The target is the chi subunit of DNA polymerase III from Comamonadaceae, and the binder is a 65-residue minibinder. Every structure and every verdict on binding here comes from computation, not from experiment.

Target sequence: MTSVEFHFNAADKLNYTCRLLRKANAKGSNVVVIAQQPLLSELDAALWSFDTLSFLPHCVAGGAADNVLTASPIVIADSTRLAPHADVLVNLSNTVPAGFERFERLIEVVSQDQQDRLVARQRWKHYADRGYSIDRKEVESKSA

Starting design: DEEIDEKLKKLAKRYKKFFLKQKNKFPNDIDVPFSWVKQKFEQARKEMGEKPANRLEKLFKKLLQ

Predicted starting complex, target first:
């Protein structure tokens, strides 16, 4: 059964997601990220430029050749339909991602924005009502 | 100027190192690491400007000879 995690209180949803993906990639995890425009394109650009010294190999589903899609450890998509991996799903959208049940882990990222928090509460209720175990993590704004 | 050119040469060497590592992982599918590097250069054109990014790409390709 998919494990559900909510990462709350991100000051910068995009920057936090880049750091999360870098950490997951360093551990060898494959990740599918669900995002809608314009955030989808912003994340794609940020992952290429986030670390000037190295790359985080990734692609956007629907725009990549099949071999690039399956080889990419990070896939950004607007749905799980083309997802080549079933390890980790990161949700940056406002809705419950259809097909999340196929993934081992679901990570919900929630910013400090009140509207984002309100709609995230609805997704929390969705998972709770269906018997998913939900872990909480408060995002820290600093690291030393 | 010469300082900018030296920074681009160093960066091209890092991109070469990354590309060769990925090429070794995908020896029968070189289009994969080429696709990632190509997108990195497209982003570099947006951030540093076309002229320095095109120079970076030329330096990278020269190092692959």
């Amino acid at each position: 059964m998919t494990s559900v995690e909510f990462h709350f209180n991100a000051a910068d949803k995009l920057n936090y997601t880049c750091r999360l993906l870098r950490k997951a990639n360093a551990k060898g995890s494959n990740v599918v990220v669900i995002a809608q425009q314009p955030l989808l394109s912003e994340l794609d650009a940020a992952l290429w430029s986030f670390d000037t010294l190295s790359f985080l190999p990734h692609c956007v589903a629907g725009g990549a050749a099949d071999n690039v899609l399956t080889a990419s450890p990070i896939v950004i998509a607007d749905s799980t339909r083309l997802a080549p991996h079933a390890d980790v799903l990161v949700n940056l959208s406002n809705t419950v991602p259809a097909g999340f049940e196929r993934f081992e882990r679901l990570i919900e990222v929630v910013s400090q924005d009140q509207q984002d928090r309100l709609v995230a509460r609805q997704r929390w209720k969705h998972y709770a009502d269906r018997g998913y175990s939900i872990d909480r993590k408060e995002v820290e704004s600093k690291s030393a | 100027d010469e300082e900018i050119d030296e920074k681009l040469k160093k960066l091209a060497k890092r991109y070469k190192k990354f590309f060769l590592k990925q090429k070794n992982k995908f020896p029968n599918d070189i289009d994969v690491p080429f696709s990632w590097v190509k997108q990195k250069f497209e982003q570099a054109r947006k951030e540093m400007g076309e002229k320095p990014a095109n120079r970076l790409e030329k330096l990278f390709k020269k190092l692959l000879q």

The binder makes most of its contacts through its second helix. There, Trp36 lies against target Trp48, Pro57, Ala71, Ser72 and Pro73 and hydrogen-bonds to Ser72. Lys40 rests on target Trp48 and Phe55 and hydrogen-bonds to the Trp48 backbone. From the first helix, Arg14, Tyr15 and Phe18 cover a target loop carrying Leu53, Phe55 and Pro57. Between the helices, binder Phe26 and Asp29 reach target Ala71 and Asn67, respectively.

## Variant 1: position 29

Asp29Thr is predicted to impair binding. In the binder's connecting loop, aspartate both touches target Asn67 and hydrogen-bonds to it, whereas threonine only grazes it. The shorter, branched side chain probably cannot bring its oxygen within reach of the amide. The starting design remains the current lead.

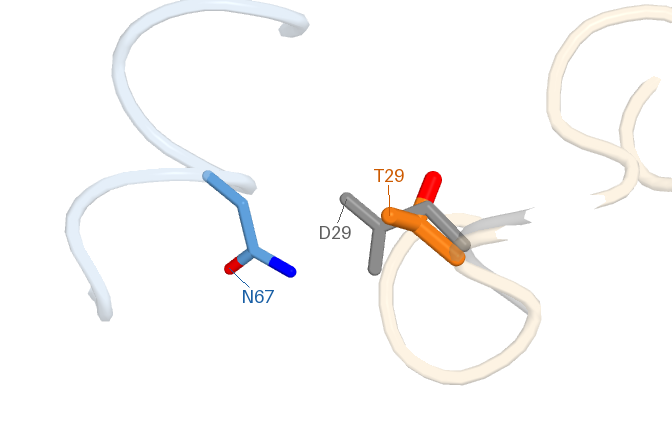
Asp29Thr beside target Asn67, with the old side chain in gray, the new one in orange and target residues in blue. These views use one predicted model apiece and draw its polar contacts as dashes; the text counts only contacts that most of the models share.

## Variant 2: positions 14 and 47

Arg14Glu + Glu47Ala scores below the current lead. Glutamate at 14 keeps little of arginine's contact with target Leu53, and alanine at 47 cannot make the hydrogen bond to target Ser49. A new bond from binder Asp31 to target Asn67 apparently fails to compensate. Either change could be responsible.

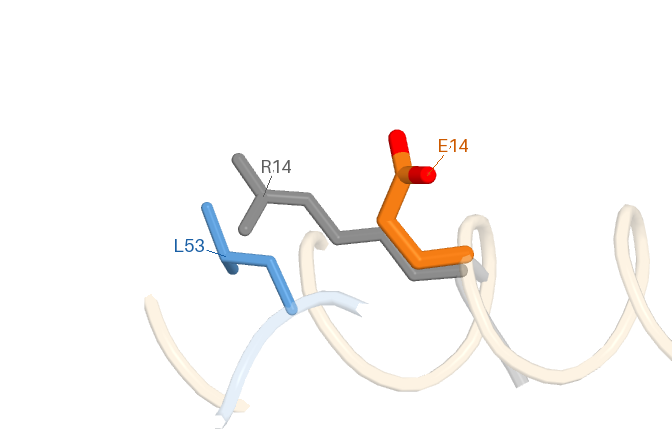
Arg14Glu next to target Leu53.

## Variant 3: positions 36 and 40

Trp36His + Lys40Ala is expected to reduce affinity sharply. The binder can no longer be placed reliably on the target, so there are no new contacts to interpret. Both original side chains lie against target Trp48 and supply hydrogen bonds. Shrinking them together plausibly hollows out the center of the interface, though their shares cannot be separated.

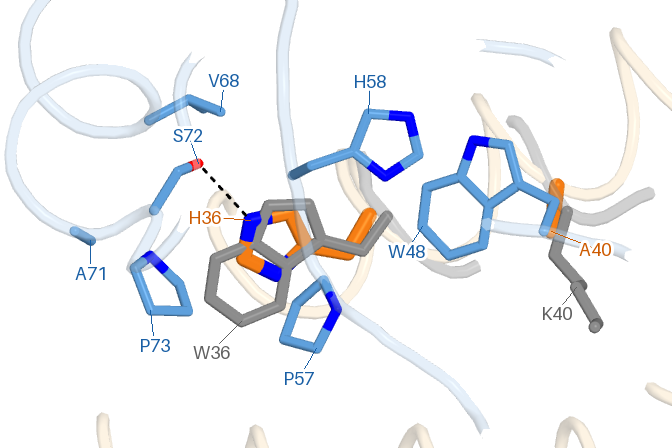
Trp36His + Lys40Ala, with target residues including Trp48, Pro57 and Ser72.

## Variant 4: positions 5 and 35

Asp5Glu + Ser35Phe comes out ahead in the prediction. Serine at 35, on the second helix, touches only target Val68, while phenylalanine extends to Cys59 and Ala64 as well. A large ring suits that nonpolar patch. Binder position 5 has no lasting target contact in either form, so the ring is the likelier cause, though it is not tested alone. Both changes enter the current lead.

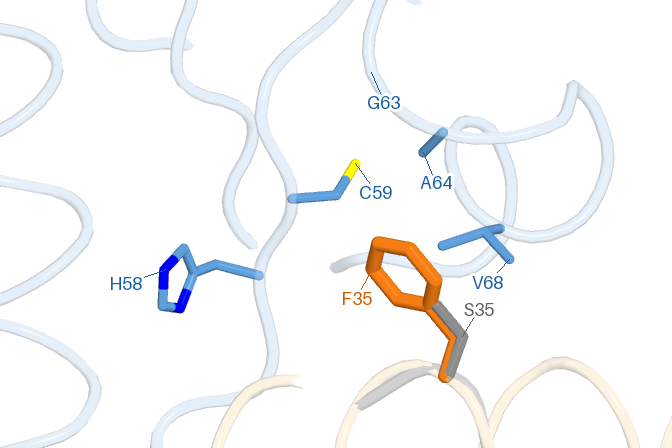
Ser35Phe with target Cys59, Ala64 and Val68.

## Variant 5: positions 31 and 40

With Asp31Asn + Lys40Glu, the design scores below the current lead. Asparagine at 31 turns a marginal contact with target Asn67 into a hydrogen bond. Glutamate at 40 still lies on target Trp48 and Phe55 but loses the bond to the Trp48 backbone, as expected of a carboxylate that cannot donate to a carbonyl. Binder Leu11 and Glu47 pick up target Phe50, but Glu47 also approaches the like-charged target Asp51. I suspect the charge reversal at 40, although the pairing leaves that unproven.

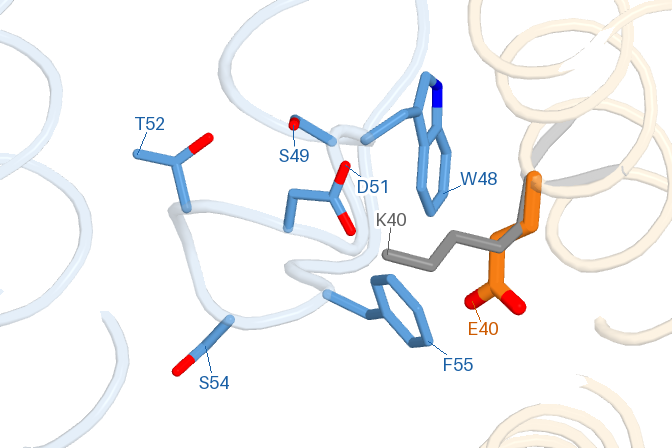
Lys40Glu among target Trp48, Asp51 and Phe55.

## Variant 6: positions 40 and 47

Lys40Arg + Glu47Ile falls behind in the prediction. Arginine reproduces lysine's contacts with target Trp48 and Phe55, including the backbone hydrogen bond. Isoleucine at 47 has no polar group to offer target Ser49 and hardly reaches it. That lost bond is the visible cost, but the bulkier arginine may contribute too.

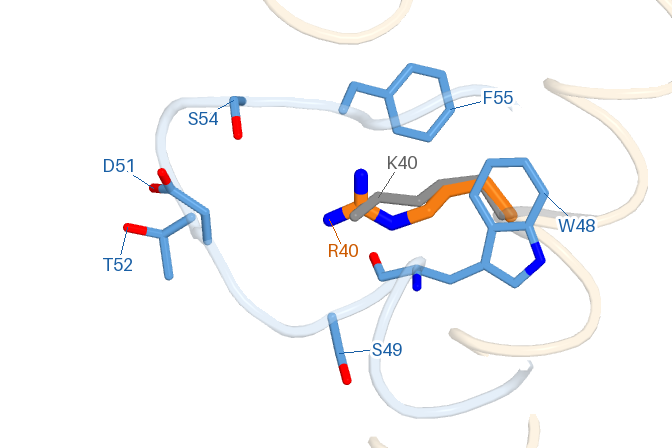
Lys40Arg near target Trp48, Ser49 and Phe55.

## Variant 7: position 42

Glu42Lys is predicted to improve binding. This position is on the binder's second helix, and neither side chain makes a sustained contact with the target, so the contacts do not explain the gain. A longer-range charge effect or an influence on the helix itself is conceivable. Lys42 joins Glu5 and Phe35 in the current lead.

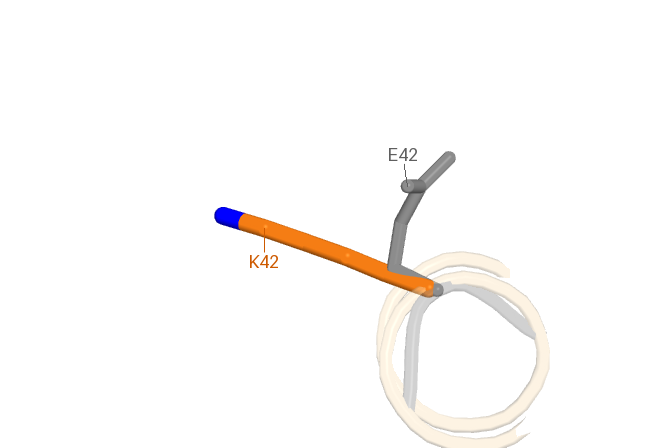
Glu42Lys, with no target residue close enough to be drawn.

## Variant 8: positions 43 and 47

Gln43Met + Glu47Arg is expected to reduce affinity. Methionine at 43 meets the same target residues as glutamine, Ala45 and Trp48. In the current lead, Glu47 lies against target Ser49 and Phe50, close to the negative Asp51. Arginine removes that like-charge pairing but keeps only the Ser49 contact. Relieving the repulsion is not enough in this combination, and either change may carry the penalty.

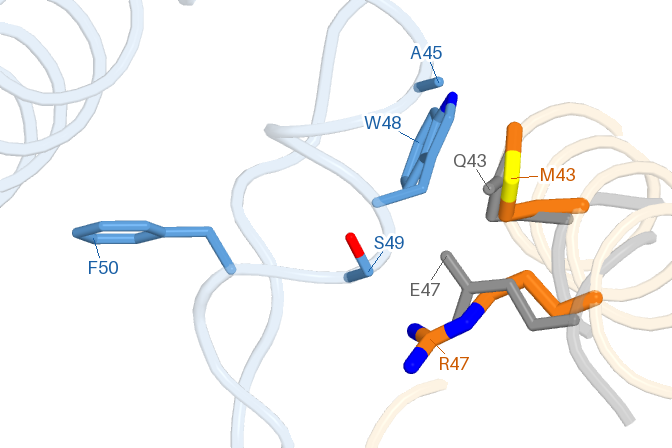
Gln43Met + Glu47Arg with target Ala45, Trp48, Ser49 and Phe50.

## Variant 9: position 22

Gln22Trp scores below the current lead. Tryptophan, on the first helix, settles against target Pro57, which glutamine only brushes. However, binder Phe18 loses its own contact with that proline, and binder Trp36 loses a hydrogen bond it makes to the target His58 backbone in the current lead. New contacts appear with target Leu53, Ser54 and Pro73, yet the large ring seems to disturb neighbors that are already well placed.

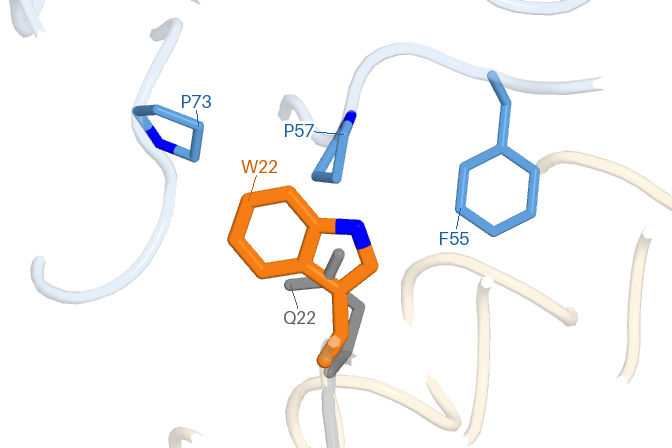
Gln22Trp beside target Phe55, Pro57 and Pro73.

## Variant 10: position 36

Trp36Phe is predicted to impair binding. Phenylalanine still touches target Trp48, Pro57, His58 and Ser72, but it loses Ala71 and the hydrogen bonds to Ser72 and the His58 backbone. Binder Val32 also comes away from target Asn67, while binder Phe18 and Gln22 gain contacts. The site appears to favor the whole indole, which combines a broad surface with an NH donor.

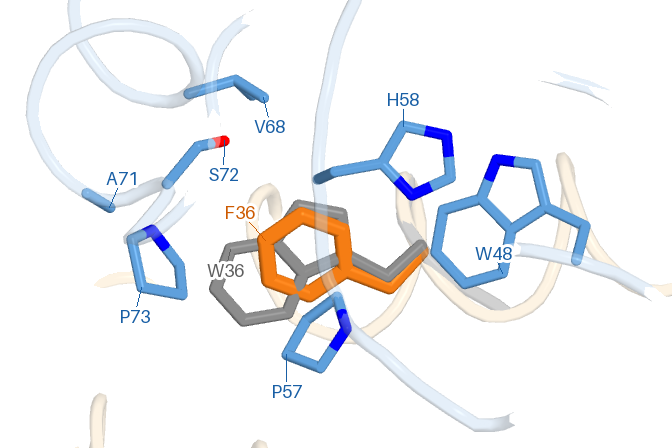
Trp36Phe surrounded by target Trp48, Pro57, His58, Ala71 and Ser72.

## Variant 11: position 31

Asp31Tyr comes out behind in the prediction. Aspartate, early in the second helix, has only a marginal contact with target Asn67, and tyrosine finds no stable partner at all. Binder Trp36 gains target Pro73, so the contacts say little about the drop. Possibly the ring is left exposed where a small polar group sits more comfortably.

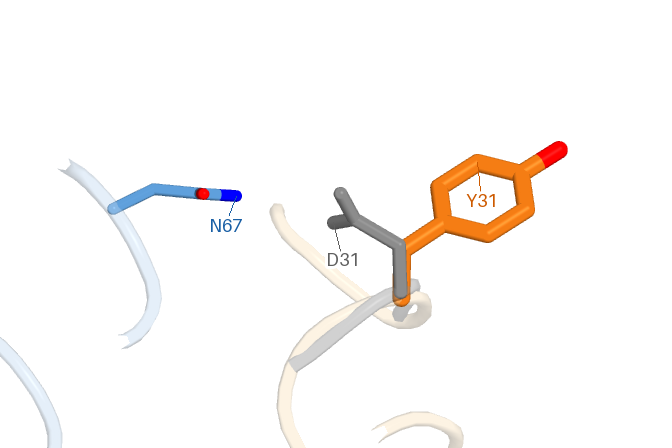
Asp31Tyr near target Asn67.

## Variant 12: position 15

For Tyr15Asn, the expectation is reduced affinity. Tyrosine on the first helix lies against target Phe55, whereas asparagine hydrogen-bonds to the target Leu53 backbone, and the binder shifts position. Binder Trp36 now touches Phe55, and binder Lys40 gains bonds to the backbone of target Asp51 and Ser54. The extra hydrogen bonds apparently do not repay the loss of contact between the two aromatic side chains.

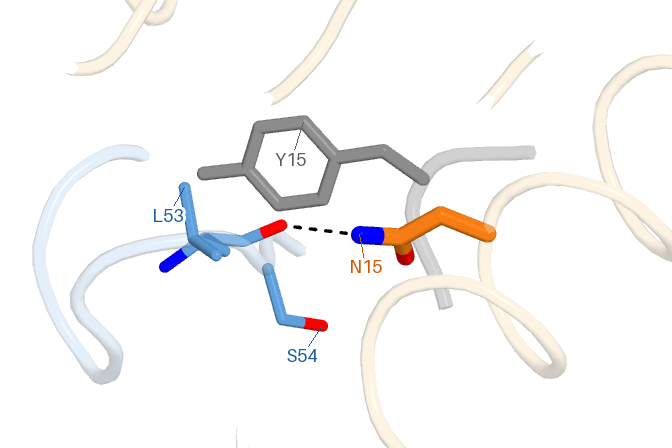
Tyr15Asn with target Leu53 and Ser54, the old binder laid onto the new pose.

## Variant 13: positions 40 and 47

Lys40Arg + Glu47Met scores below the current lead. Lysine here hydrogen-bonds to the backbone of both target Trp48 and Ser49, and arginine keeps only the first bond, along with the packing on Trp48 and Phe55. Methionine at 47 removes the like charge near target Asp51 and retains Ser49, but gives up Phe50. Each change loses something, so neither can be singled out.

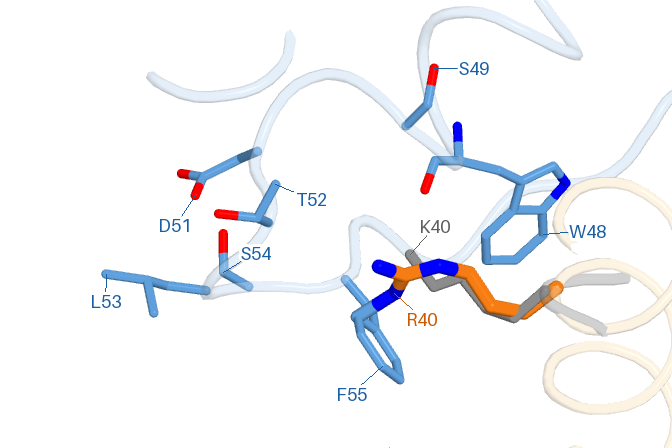
Lys40Arg alongside target Trp48, Ser49 and Phe55.

## Variant 14: position 14

Arg14Ala is expected to enhance affinity. In the current lead, this first-helix arginine merely skims target Phe55. Alanine sits against target Leu53, which binder Lys10 and Leu11 now also reach, and Leu11 adds target Thr52. Binder Trp36 loses its bond to the target His58 backbone, but the trade is favorable overall. A small nonpolar side chain probably lets the helix nestle against the loop, which would also fit the poor Leu53 contact of glutamate earlier. Ala14 is carried into the current lead.

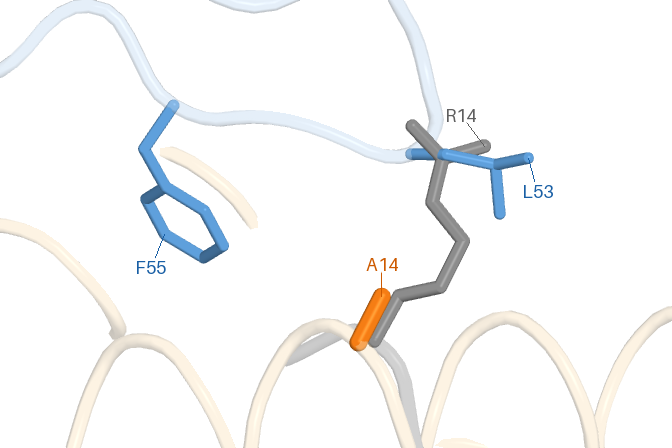
Arg14Ala with target Leu53 and Phe55.

## Variant 15: position 40

Lys40Asn is predicted to impair binding severely. In the current lead, lysine hydrogen-bonds to the backbone of target Trp48, Asp51 and Ser54. Asparagine still touches target Trp48 and Phe55 but makes none of those bonds. Binder Leu11 also loses target Thr52 and Leu53, and binder Val37 loses Phe55. This lone change suggests that lysine's reach and charged amine, well suited to a cluster of carbonyls, hold the loop against the binder.

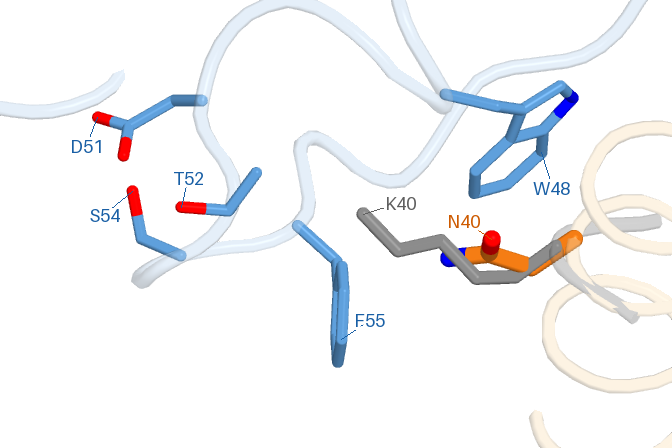
Lys40Asn facing target Trp48, Asp51, Ser54 and Phe55.

## Variant 16: positions 26 and 40

Phe26Leu + Lys40His scores far below the current lead. Leucine in the binder's loop keeps only a trace of the contact with target Ala71. Histidine at 40 loses all three backbone bonds and target Phe55, retaining just Trp48. The first helix also trades contacts, with binder Lys10 and Ala14 leaving target Leu53 and Lys7 taking it up. The result resembles that of asparagine at 40, though the leucine may add to it.

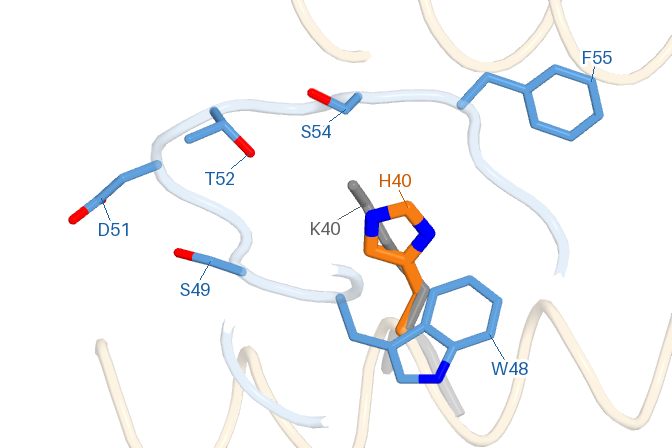
Lys40His near target Trp48, Asp51, Ser54 and Phe55.

## Variant 17: positions 26 and 47

Phe26Ser + Glu47Leu comes out far behind in the prediction. Serine at 26 leaves target Ala71 altogether, and leucine at 47 loses the hydrogen bond to target Ser49. Binder Lys10 and Leu11 also let go of target Leu53, despite new contacts from binder Leu8, Trp36 and Lys40. Loosening both ends of the interface at once may explain the size of the drop.

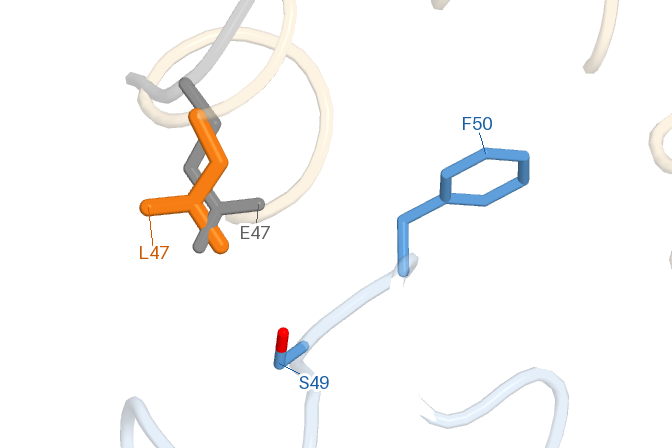
Glu47Leu beside target Ser49 and Phe50.

## The final design and what the target wants

The best design carries Asp5Glu + Arg14Ala + Ser35Phe + Glu42Lys. It scores far above the start, and its interface is predicted with confidence.

Final sequence: DEEIEEKLKKLAKAYKKFFLKQKNKFPNDIDVPFFWVKQKFKQARKEMGEKPANRLEKLFKKLLQ

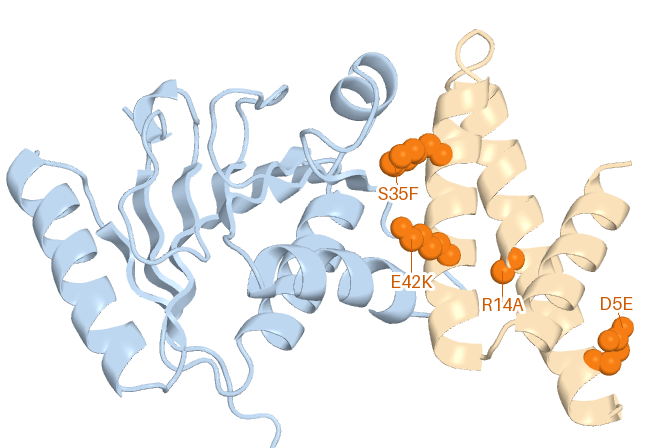
The final complex, with the target in pale blue, the binder in pale orange and the side chains that differ from the start as orange spheres.

The predictions favor an interface centered on binder positions 36 and 40. At 36 they prefer tryptophan, spanning target Trp48, Pro57 and Ala71 and bonding to Ser72. At 40 they prefer lysine, bonding to the target backbone at Trp48, Asp51 and Ser54. Every variant that replaces either residue falls behind.

Around that center, they favor an aromatic ring at binder position 15 against target Phe55, and a small side chain at 14 against target Leu53. Phenylalanine at binder position 35 probably helps by covering target Cys59, Ala64 and Val68. At the edges, binder Asp29 is preferred over threonine beside target Asn67, and Lys42 is favored for reasons the contacts do not reveal. Binder Phe26 and Glu47 look worth keeping for target Ala71 and Ser49, though neither is ever changed alone.

The predictions argue against bulky rings at binder positions 22 and 31, against shorter side chains at 40, and against trading the ring at 15 for a small polar group, even when that brings new hydrogen bonds.